Editing an antibody Fv against a sulfur carrier protein

The target is the molybdopterin synthase sulfur carrier subunit from Acidobacteriota bacterium.

Target sequence, whose residues carry no prefix: MKVTMRYFARVAELTGCQDQQLELAPGTTAGQALAEVARRHPALGATGFSPLLAVNREHAAASRVLADGDEVAIFPPVSGG

Starting Fv, with heavy (H:) and light (L:) chains each numbered sequentially: VH: QVQLVQSGAEVKKPGSSVKVSCKASGGSISKYIISWVRQAPGQGLEWMGWIYPKFGVTNYAQKFQGRVIITADESSNTAYMELNSLKSEDTAVYYCAKEYTEVDYGSRPKYYTFFDIWGQGTMVTVSS VL: DIVLTQTPLSLPVSLGDQASISCRSSQSLLNSDGETNLHWYLQKPGQSPKLLIYKVSSRASGVPDRFSGSGSGTDFTLKISRVEAEDLGVYFCSQYKFNQPPTFGAGTKLELK

In silico complex, binder last:
């Protein structure tokens, strides 16, 4: 399945892009997608903050199972960073 | 240099559980994705699952879903794999392994993931 | 899951022989971004696996140039130009195609005749 990653604020700086298409195995969760982003962008794994997740513009737990065509946002906590 | 040291060999009865430890040194375990891979005697390697402790995320192979629990404890710098409802077919050497992702830069970055550091293995024997 | 089929399963050699090991994947390992996550590990007797070749043809640190990897799509080969005693053991190909379960071939035991 394919999902669209959206990166905001400090996360976009650490990834070097605003968005990215990922091809994921069926049944992949939002947290597992975050793990793949961190594999690709090690600076994200080295941060002092825990990123927040949204799926289709709604806050999501890491356990949220993704579907084909979902939009997954990764952004920092609200500290305005 | 990161090193992974595993707990000692275990002998178990069918129906019981085993919990194997994997202690990291030379780096914080929370920064790495740690996989568990087993090898039955005289056979190949079978991936069981991984944990990314920093984000509290796991992924289990479908074959082991419901029987395997992978955890990590940052204070002891140790990952754990617990396998429940043991059968004789579960007799194997169990390895923990650290992932590494290499990035090849160019007009489009490319990503390659493999296991760069392995623990020494833990033999688990399941017999009646 | 992606099945990797290795041939041969046992490869008897004399020291100094050339050796060739095949790994065939049940589906293409080339993803849409042009990445091929096909790697080789060597497990010497009594040891854990060690990375030998990654991304088809790149030698891991400290691996001698007598080892070479090649292939694309579904067909891959590991070659040893002149087998030495330290090369004996079991060779595994492995795939970690993007965000799928990693899988391994059954192994090829390189052993003396």
């Amino acid at each position: 399945m394919k999902v669209t990653m959206r990166y905001f604020a400090r996360v976009a700086e650490l990834t070097g892009c605003q968005d990215q298409q990922l091809e994921l195995a069926p049944g992949t969760t939002a947290g597992q997608a975050l793990a793949e982003v961190a594999r690709r962008h090690p600076a994200l794994g080295a941060t002092g903050f825990s990123p927040l997740l949204a799926v289709n513009r709604e806050h999501a737990a890491a356990s949220r199972v993704l579907a084909d065509g979902d939009e997954v946002a990764i952004f920092p906590p609200v500290s305005g960073g | 240099q990161v090193q992974l040291v595993q707990s000692g060999a275990e002998v178990k009865k069918p129906g019981s559980s085993v919990k194997v430890s994997c202690k990291a040194s030379g780096g914080s375990i929370s920064k790495y994705i740690i996989s568990w891979v087993r090898q039955a005697p005289g056979q190949g390697l079978e991936w069981m699952g991984w944990i990314y402790p920093k984000f509290g995320v796991t992924n289990y192979a479908q074959k082991f879903q419901g029987r395997v629990i992978i955890t990590a404890d940052e204070s002891s710098n140790t990952a754990y794999m617990e396998l429940n409802s043991l059968k004789s077919e579960d007799t194997a050497v169990y390895y923990c392994a650290k992932e590494y992702t290499e990035v090849d830069y160019g007009s489009r970055p490319k990503y390659y993931t493999f296991f760069d550091i392995w623990g020494q293995g833990t033999m688990v024997t399941v017999s009646s | 899951d992606i099945v990797l089929t290795q041939t041969p399963l046992s490869l008897p050699v004399s020291l100094g022989d050339q050796a060739s090991i095949s790994c065939r994947s049940s589906q293409s390992l080339l993803n849409s971004d042009g990445e091929t996550n096909l790697h080789w590990y060597l497990q010497k007797p009594g040891q854990s696996p060690k990375l030998l070749i990654y991304k088809v043809s790149s030698r891991a640190s400290g691996v001698p140039d007598r080892f070479s990897g090649s292939g694309s799509g579904t067909d891959f080969t590991l070659k040893i130009s002149r087998v030495e005693a330290e090369d004996l053991g079991v060779y595994f190909c492995s795939q970690y195609k993007f965000n799928q379960p990693p899988t391994f071939g059954a192994g090829t035991k390189l052993e003396l005749k």

All structures and binding outcomes here are computed rather than measured.

Does L:D33E/L:K97Y give better affinity than the starting design has? Yes, predicted affinity is better. Neither position, in CDR-L1 and CDR-L3 respectively, touches the target steadily before or after, so the contacts do not explain the gain. This candidate becomes the reference, the best design so far, on which further edits are made.

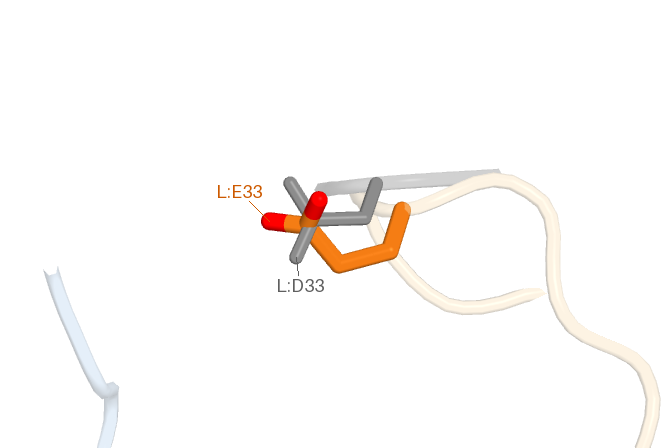
L:D33E has no target residue near enough to draw; close-ups show old side chains in gray, new ones in orange and target residues in blue. These views use one predicted model apiece and draw its polar contacts as dashes; the discussion ignores those that don't recur across predictions.

Would the binder hold the target more firmly with H:I33L/H:Y52Q/L:Y96W/L:N99T? No, its modelled hold is less firm, and the reference stays. In CDR-H2, H:Tyr52 covers the helix residues Ala35 and Ala38, while glutamine reaches only Ala35. L:Trp96 rests against Arg39 in place of a hydrogen bond, and H:Thr101 loses that arginine. L:Thr99 makes new hydrogen bonds to Thr28 and the Ala25 backbone, apparently too little to compensate.

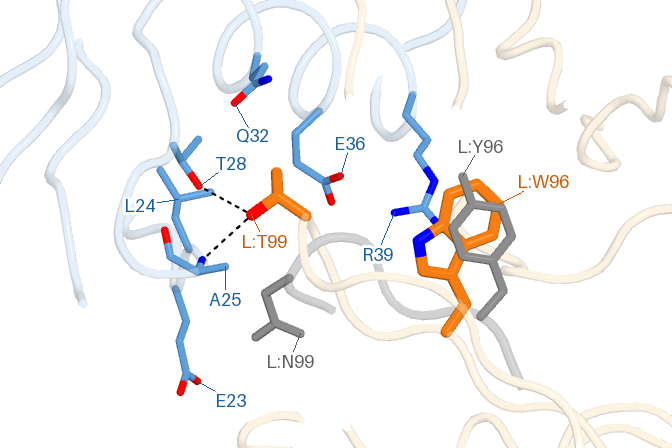
L:N99T and L:Y96W with target Leu24, Ala25, Thr28, Glu36 and Arg39.

Does H:K54G/L:S32H weaken or strengthen the association? It weakens it greatly in the prediction. H:Lys54 lies against Gly45 and hydrogen-bonds to the backbone of Thr47 and Phe49, whereas glycine only grazes this loop. L:His32 gains a hydrogen bond to Glu23, and H:Asn59 one to Gln32, but H:Val57 and H:Thr58 let go of Gln32. A loosened CDR-H2 is a plausible cause, though neither edit is tested alone.

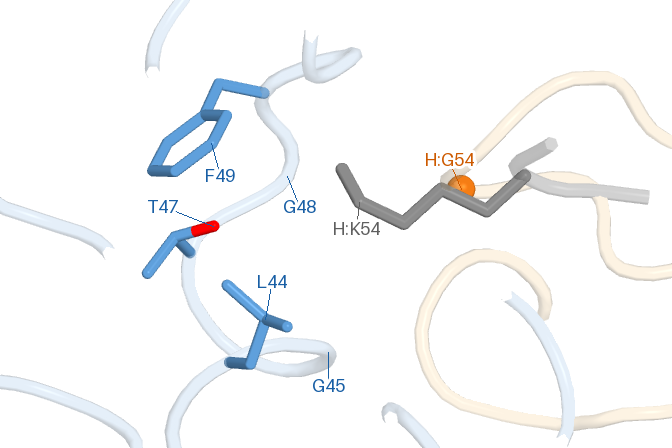
H:K54G beside target Gly45, Thr47, Gly48 and Phe49.

Does H:I33V/H:Y52K/H:K54R/H:V103Y make the binder stick better? No, predicted binding is far worse. The binder sits in a different pose, with H:Lys52 forming a salt bridge to Asp19 and H:Tyr103 meeting Phe8, Ala9 and Phe75. H:Val33 lacks the isoleucine's contact with Arg39, and H:Arg54 merely brushes His41. The new contacts seem a poor exchange for the original site.

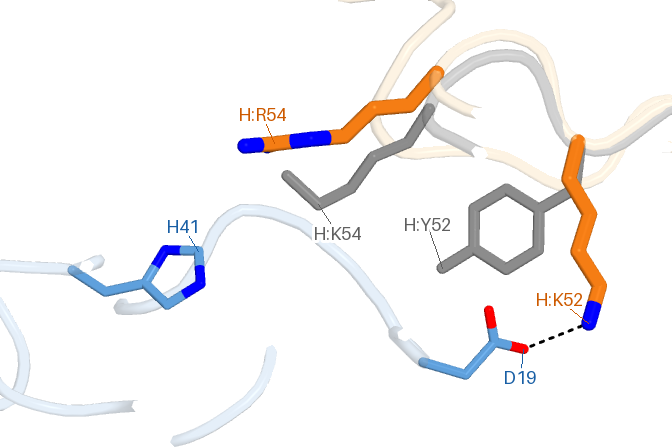
H:K54R and H:Y52K with target Asp19 and His41, the reference overlaid on the candidate's pose.

Does H:I33D/H:K54Q improve on the affinity of the reference? No, computed affinity is far poorer. No reliable pose emerges, so the new contacts are unknown. Aspartate might look like a partner for Arg39, but it removes the nonpolar CDR-H1 surface on which that arginine rests. Glutamine also drops the charge of H:Lys54, which may suit the backbone carbonyls of the target loop.

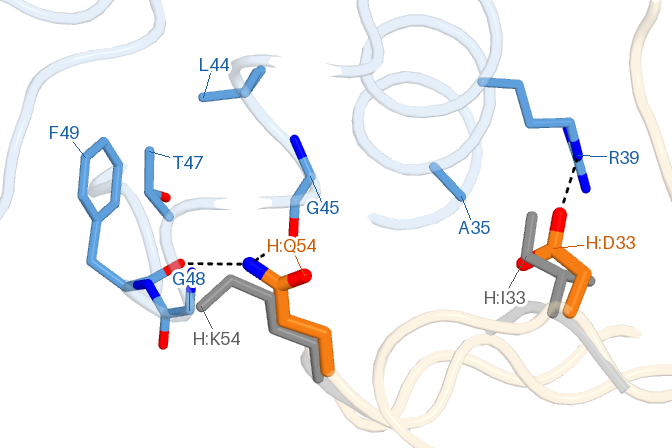
H:K54Q and H:I33D with target Arg39, Gly45, Thr47 and Phe49.

Would H:Y52W/L:S32T/L:Y96F/L:N99R give a firmer hold? No, the expected hold is much less firm. The binder cannot be placed with confidence. In the reference, H:Tyr52 fits against two alanines, L:Tyr96 bonds to Arg39, and L:Asn99 bonds to the Glu23 backbone. The larger tryptophan and arginine may crowd their sites, but no single edit can be blamed.

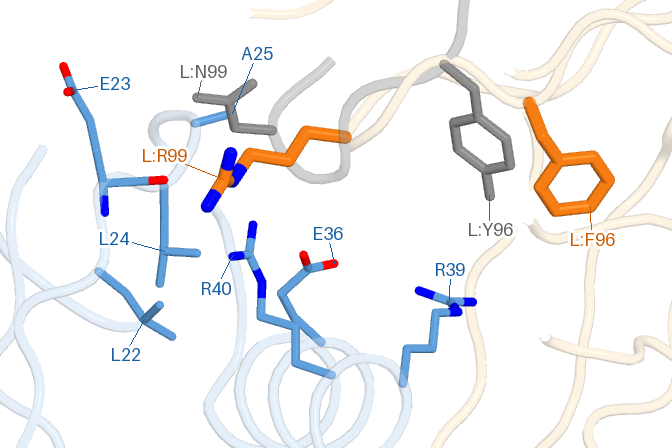
L:N99R and L:Y96F with target Glu23, Leu24, Glu36, Arg39 and Arg40.

Is the association weaker or stronger with H:F55V/H:T101W/H:Y111D/L:F98I? It is predicted to be much weaker, with no dependable pose. Three aromatic rings go at once: H:Phe55 from Leu34, Ala38 and Pro51, H:Tyr111 from Arg40, and L:Phe98 from Glu23, Leu24 and Glu36. Their smaller replacements probably cover less surface, while tryptophan may be too bulky where H:Thr101 meets Arg39.

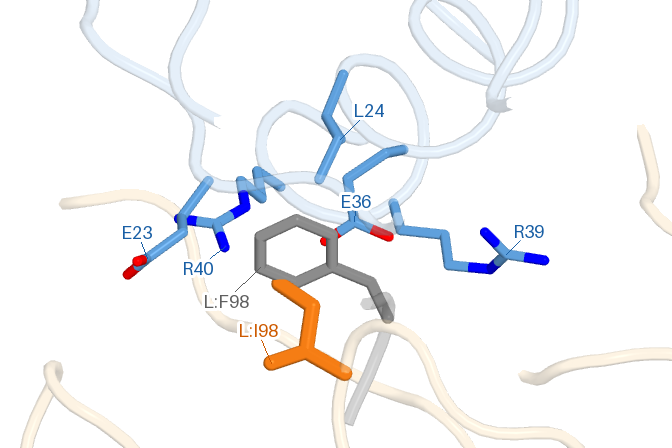
L:F98I among target Glu23, Leu24, Glu36 and Arg40.

Does the binder stick better with H:F55L/H:E99W/L:Y96F/L:N99L? No, modelled binding is far worse, and the arrangement of the complex is uncertain. H:Glu99, in CDR-H3, forms a salt bridge with Arg39 that tryptophan cannot make. Losing it is a reasonable suspect, although the H:Phe55 ring and two polar light-chain groups disappear in the same step.

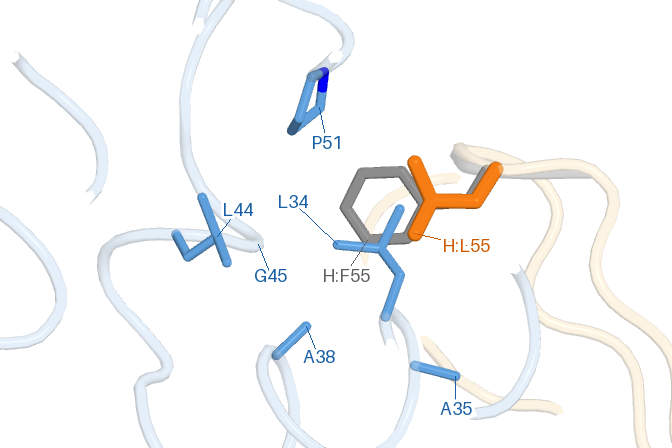
H:F55L, overlaid on the reference pose, with target Leu34, Ala38 and Pro51.

Does H:Y52T/H:F55Y/H:Y111K/L:N99D bring better affinity? No, predicted affinity is much poorer. Without a trustworthy pose, only the old contacts offer clues. Threonine probably cannot span Ala35 and Ala38 as H:Tyr52 does, and H:Tyr55 brings a hydroxyl to a nonpolar patch. H:Lys111 near Arg40 and L:Asp99 near Glu23 could each face a like charge.

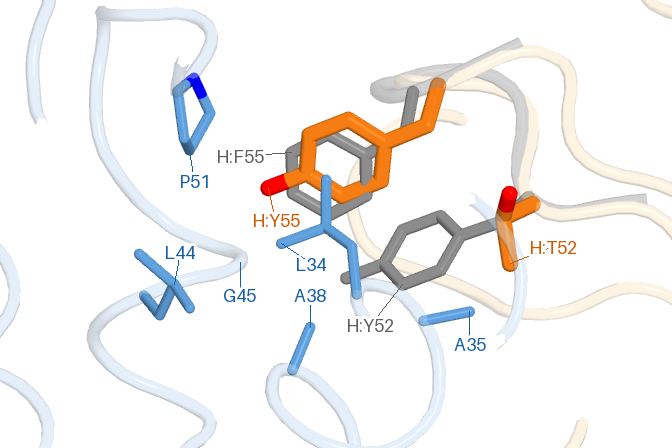
H:F55Y and H:Y52T, overlaid on the reference pose, with target Leu34, Ala35, Ala38 and Pro51.

With H:V103I/L:F98Y, would the binder hold on more firmly? Yes, the computed hold is firmer. H:Val103 only skims Arg40, while the longer isoleucine settles against Pro42. L:Tyr98 keeps the ring contacts with Glu23, Leu24 and Glu36 and adds hydrogen bonds to Arg40 and the Glu23 backbone. Either small extension could account for the gain, and both enter the new reference.

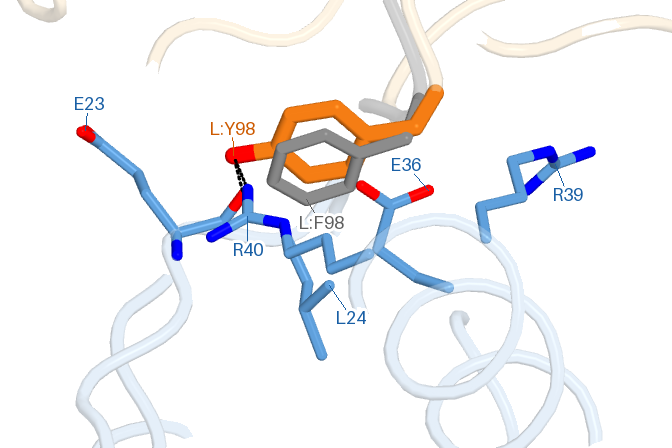
L:F98Y among target Glu23, Leu24, Glu36 and Arg40.

Does H:I33P/H:Y52N weaken or strengthen the association? It weakens it sharply in the model, leaving the pose unresolved. H:Ile33 and H:Tyr52 together cover Ala35, Ala38 and Arg39 on the target helix. Asparagine offers little nonpolar surface to the alanines, and proline may distort the CDR-H1 backbone.

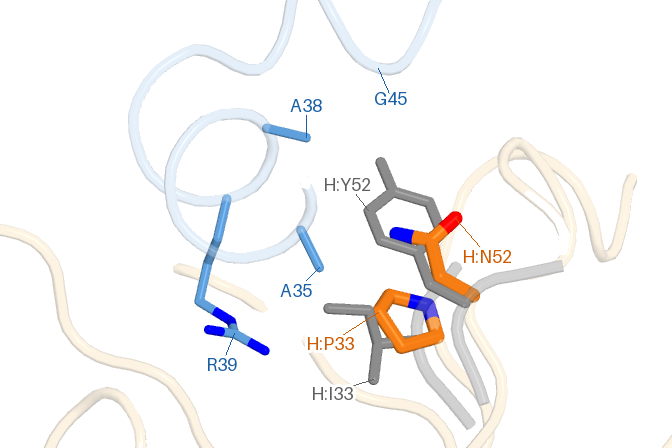
H:Y52N and H:I33P with target Ala35, Ala38 and Arg39.

Does H:I103M/H:Y111F help the binder stick? No, predicted binding is far worse. The flexible methionine loses the isoleucine's contact with Pro42. H:Phe111 still lies against Arg40 despite lacking the hydroxyl, and H:Phe55 even gains Gly45. These modest contact changes do not explain so large a drop.

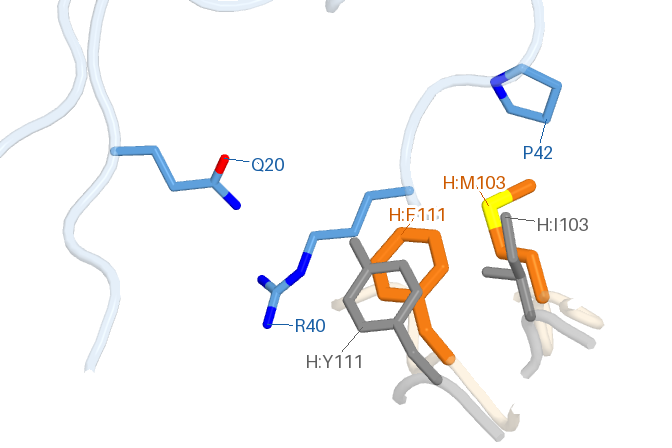
H:Y111F and H:I103M with target Gln20, Arg40 and Pro42.

Does H:I33W/H:F55V offer better affinity than the reference? No, expected affinity is far poorer. Tryptophan reaches Ala35 and Ala38 as well as Arg39, but H:Thr101 loses Arg39, and L:Tyr98 loses Leu24 and its bond to the Glu23 backbone. H:Val55 keeps Leu34 and gives up Pro51. One side chain may be large enough to disturb other contacts, and the other too short for its patch.

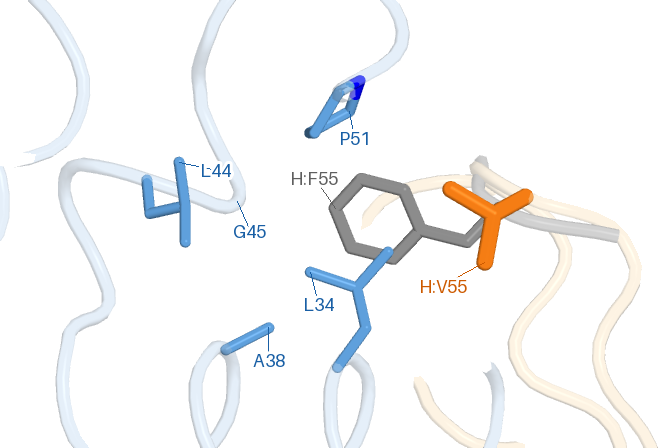
H:F55V facing target Leu34, Ala38, Leu44 and Pro51.

Would H:N59R/H:E99N tighten the binder's hold? No, the predicted hold is much looser, and no convincing pose is found. Neutral asparagine cannot preserve the salt bridge from H:Glu99 to Arg39, and arginine is far longer than H:Asn59, which sits against Gln32. Both edits also make the binder more positive, which may suit this arginine-bearing helix poorly.

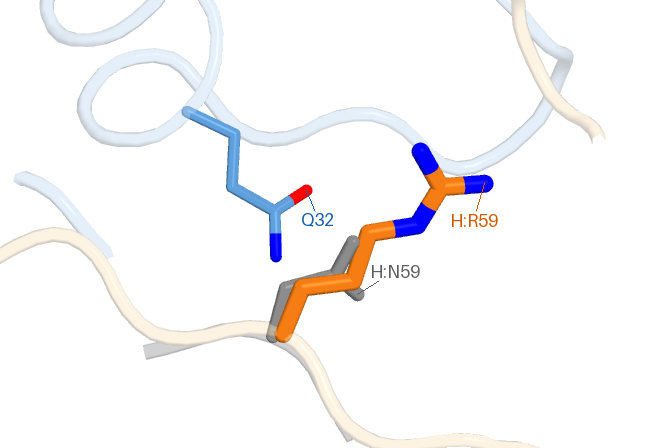
H:N59R, overlaid on the reference pose, beside target Gln32.

Does H:Y100Q/L:Y96F/L:N99S/L:P101S weaken or strengthen the association? It strengthens it in the prediction, and this candidate becomes the reference. Where L:Asn99 touches Leu24, the smaller serine hydrogen-bonds to Glu36, lies against Arg39 and bonds to it through its own backbone. That may make up for the hydrogen bond to Arg39 lost with the L:Tyr96 hydroxyl. H:Gln100 has no steady contact, and L:Ser101 only grazes Ala25.

Elsewhere, H:Phe55 gains Leu44 and Gly45, and the L:Ser32 backbone bonds to Glu23, while H:Ile103 leaves Pro42 and L:Tyr98 loses Glu36 and its Glu23 hydrogen bond. Credit belongs to the set. L:Y96F also appears in two much poorer candidates, a reminder that a group's result says little about each member.

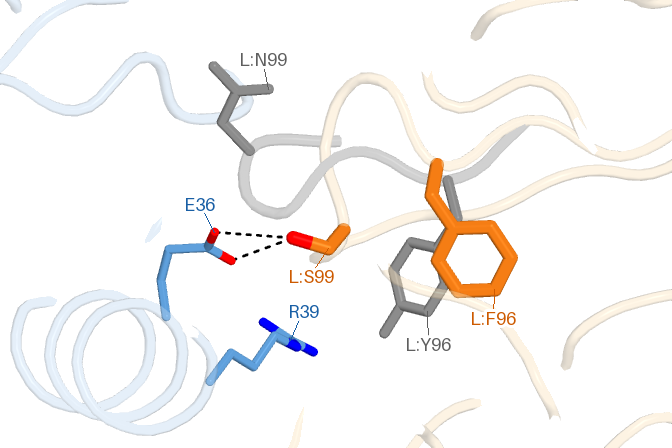
L:N99S and L:Y96F with target Glu36 and Arg39, the earlier binder overlaid on the candidate's pose.

Does H:F55L/L:Y97L make the binder stick better? No, computed binding is worse. H:Phe55 spans Leu34, Leu44, Gly45 and Pro51, but leucine reaches only Leu34. L:Tyr97, at first without a steady partner, by now rests on Glu23 and hydrogen-bonds to it, and leucine does neither. New bonds from H:Tyr111 to Gln20 and from L:Ser32 to Lys2 apparently fail to offset the two lost rings.

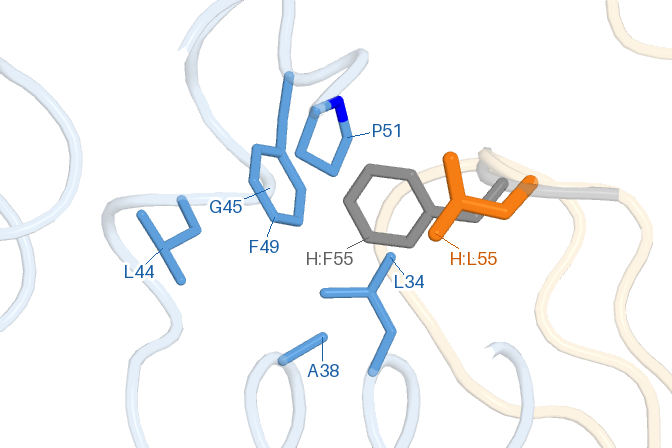
H:F55L facing target Leu34, Leu44, Gly45 and Pro51.

Is affinity better with H:N59H/L:S32A? No, modelled affinity is far poorer. Histidine still touches Gln32 but lacks the hydrogen bond of H:Asn59. Alanine loses both bonds that L:Ser32 makes to Glu23, L:Tyr97 also comes away from that glutamate, and H:Phe55 leaves Gly45. Small polar side chains seem to matter here, though the two effects cannot be separated.

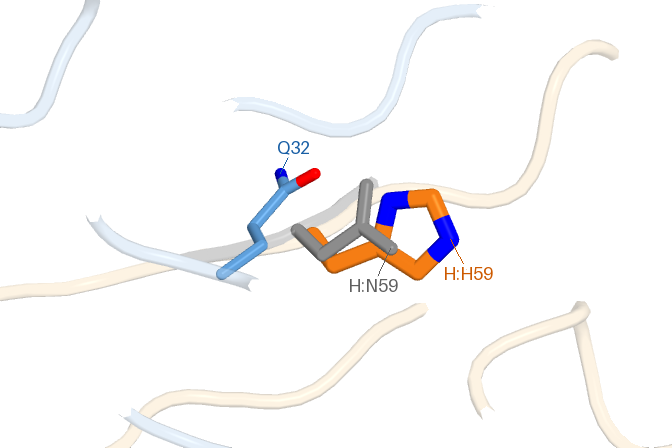
H:N59H beside target Gln32.

Would the binder hold more firmly with H:N59K/H:T101L? No, it is predicted to hold far less firmly. Lysine, like histidine, touches Gln32 without the hydrogen bond. H:Leu101 only brushes Arg39, against which threonine fits, and H:Ile33 loses that arginine too. H:Phe55 loses Leu44, and L:Ser32 its backbone bond to Glu23, suggesting that the longer side chains unsettle the wider interface.

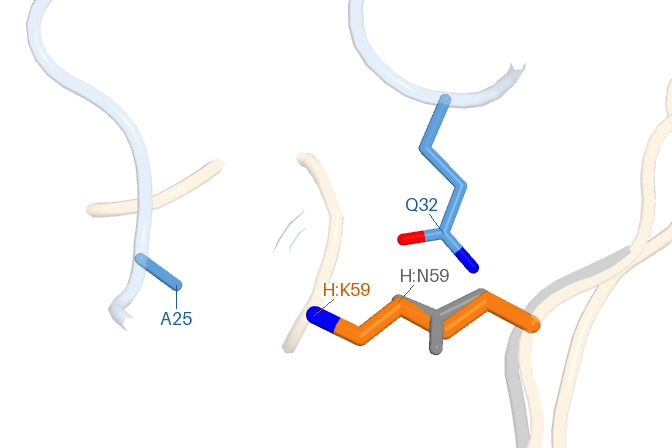
H:N59K with target Ala25 and Gln32.

The best design overall carries H:Y100Q/H:V103I/L:D33E/L:Y96F/L:K97Y/L:F98Y/L:N99S/L:P101S. It is predicted to bind far better than the start, with a confidently modelled interface.

Final sequence: VH: QVQLVQSGAEVKKPGSSVKVSCKASGGSISKYIISWVRQAPGQGLEWMGWIYPKFGVTNYAQKFQGRVIITADESSNTAYMELNSLKSEDTAVYYCAKEQTEIDYGSRPKYYTFFDIWGQGTMVTVSS VL: DIVLTQTPLSLPVSLGDQASISCRSSQSLLNSEGETNLHWYLQKPGQSPKLLIYKVSSRASGVPDRFSGSGSGTDFTLKISRVEAEDLGVYFCSQFYYSQSPTFGAGTKLELK

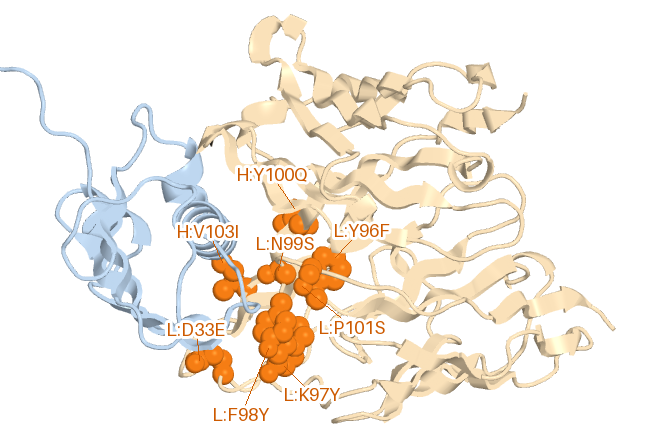
The final complex, with the target pale blue, the binder pale orange and side chains that differ from the start as orange spheres.

The predictions favor a binder that surrounds Arg39 with an acid at H:Glu99, compact branched side chains at H:Ile33 and H:Thr101, and a small polar L:Ser99 that also reaches Glu36. They favor aromatic rings along the helix and its adjoining loop: H:Trp50 and H:Tyr52 over Ala35, H:Phe55 across Leu34, Leu44 and Pro51, and H:Tyr111 against Arg40. Around these, the preferred design has hydrogen bonds from H:Lys54 to the Thr47 backbone, from H:Asn59 and the H:Thr58 backbone to Gln32, from L:Ser32 and L:Tyr97 to Glu23, and from L:Gln100 to Ala25 and Glu36, with L:Tyr98 lying along Glu23 to Pro26.

Since every candidate combines edits, advice on single positions is an inference. The predictions argue against shrinking the CDR-H2 rings, removing the charge at H:Glu99 or H:Lys54, replacing H:Ile33, or enlarging H:Asn59 or H:Thr101. They favor keeping that heavy-chain core intact while refining CDR-L3 and the loosely engaged positions of CDR-H3.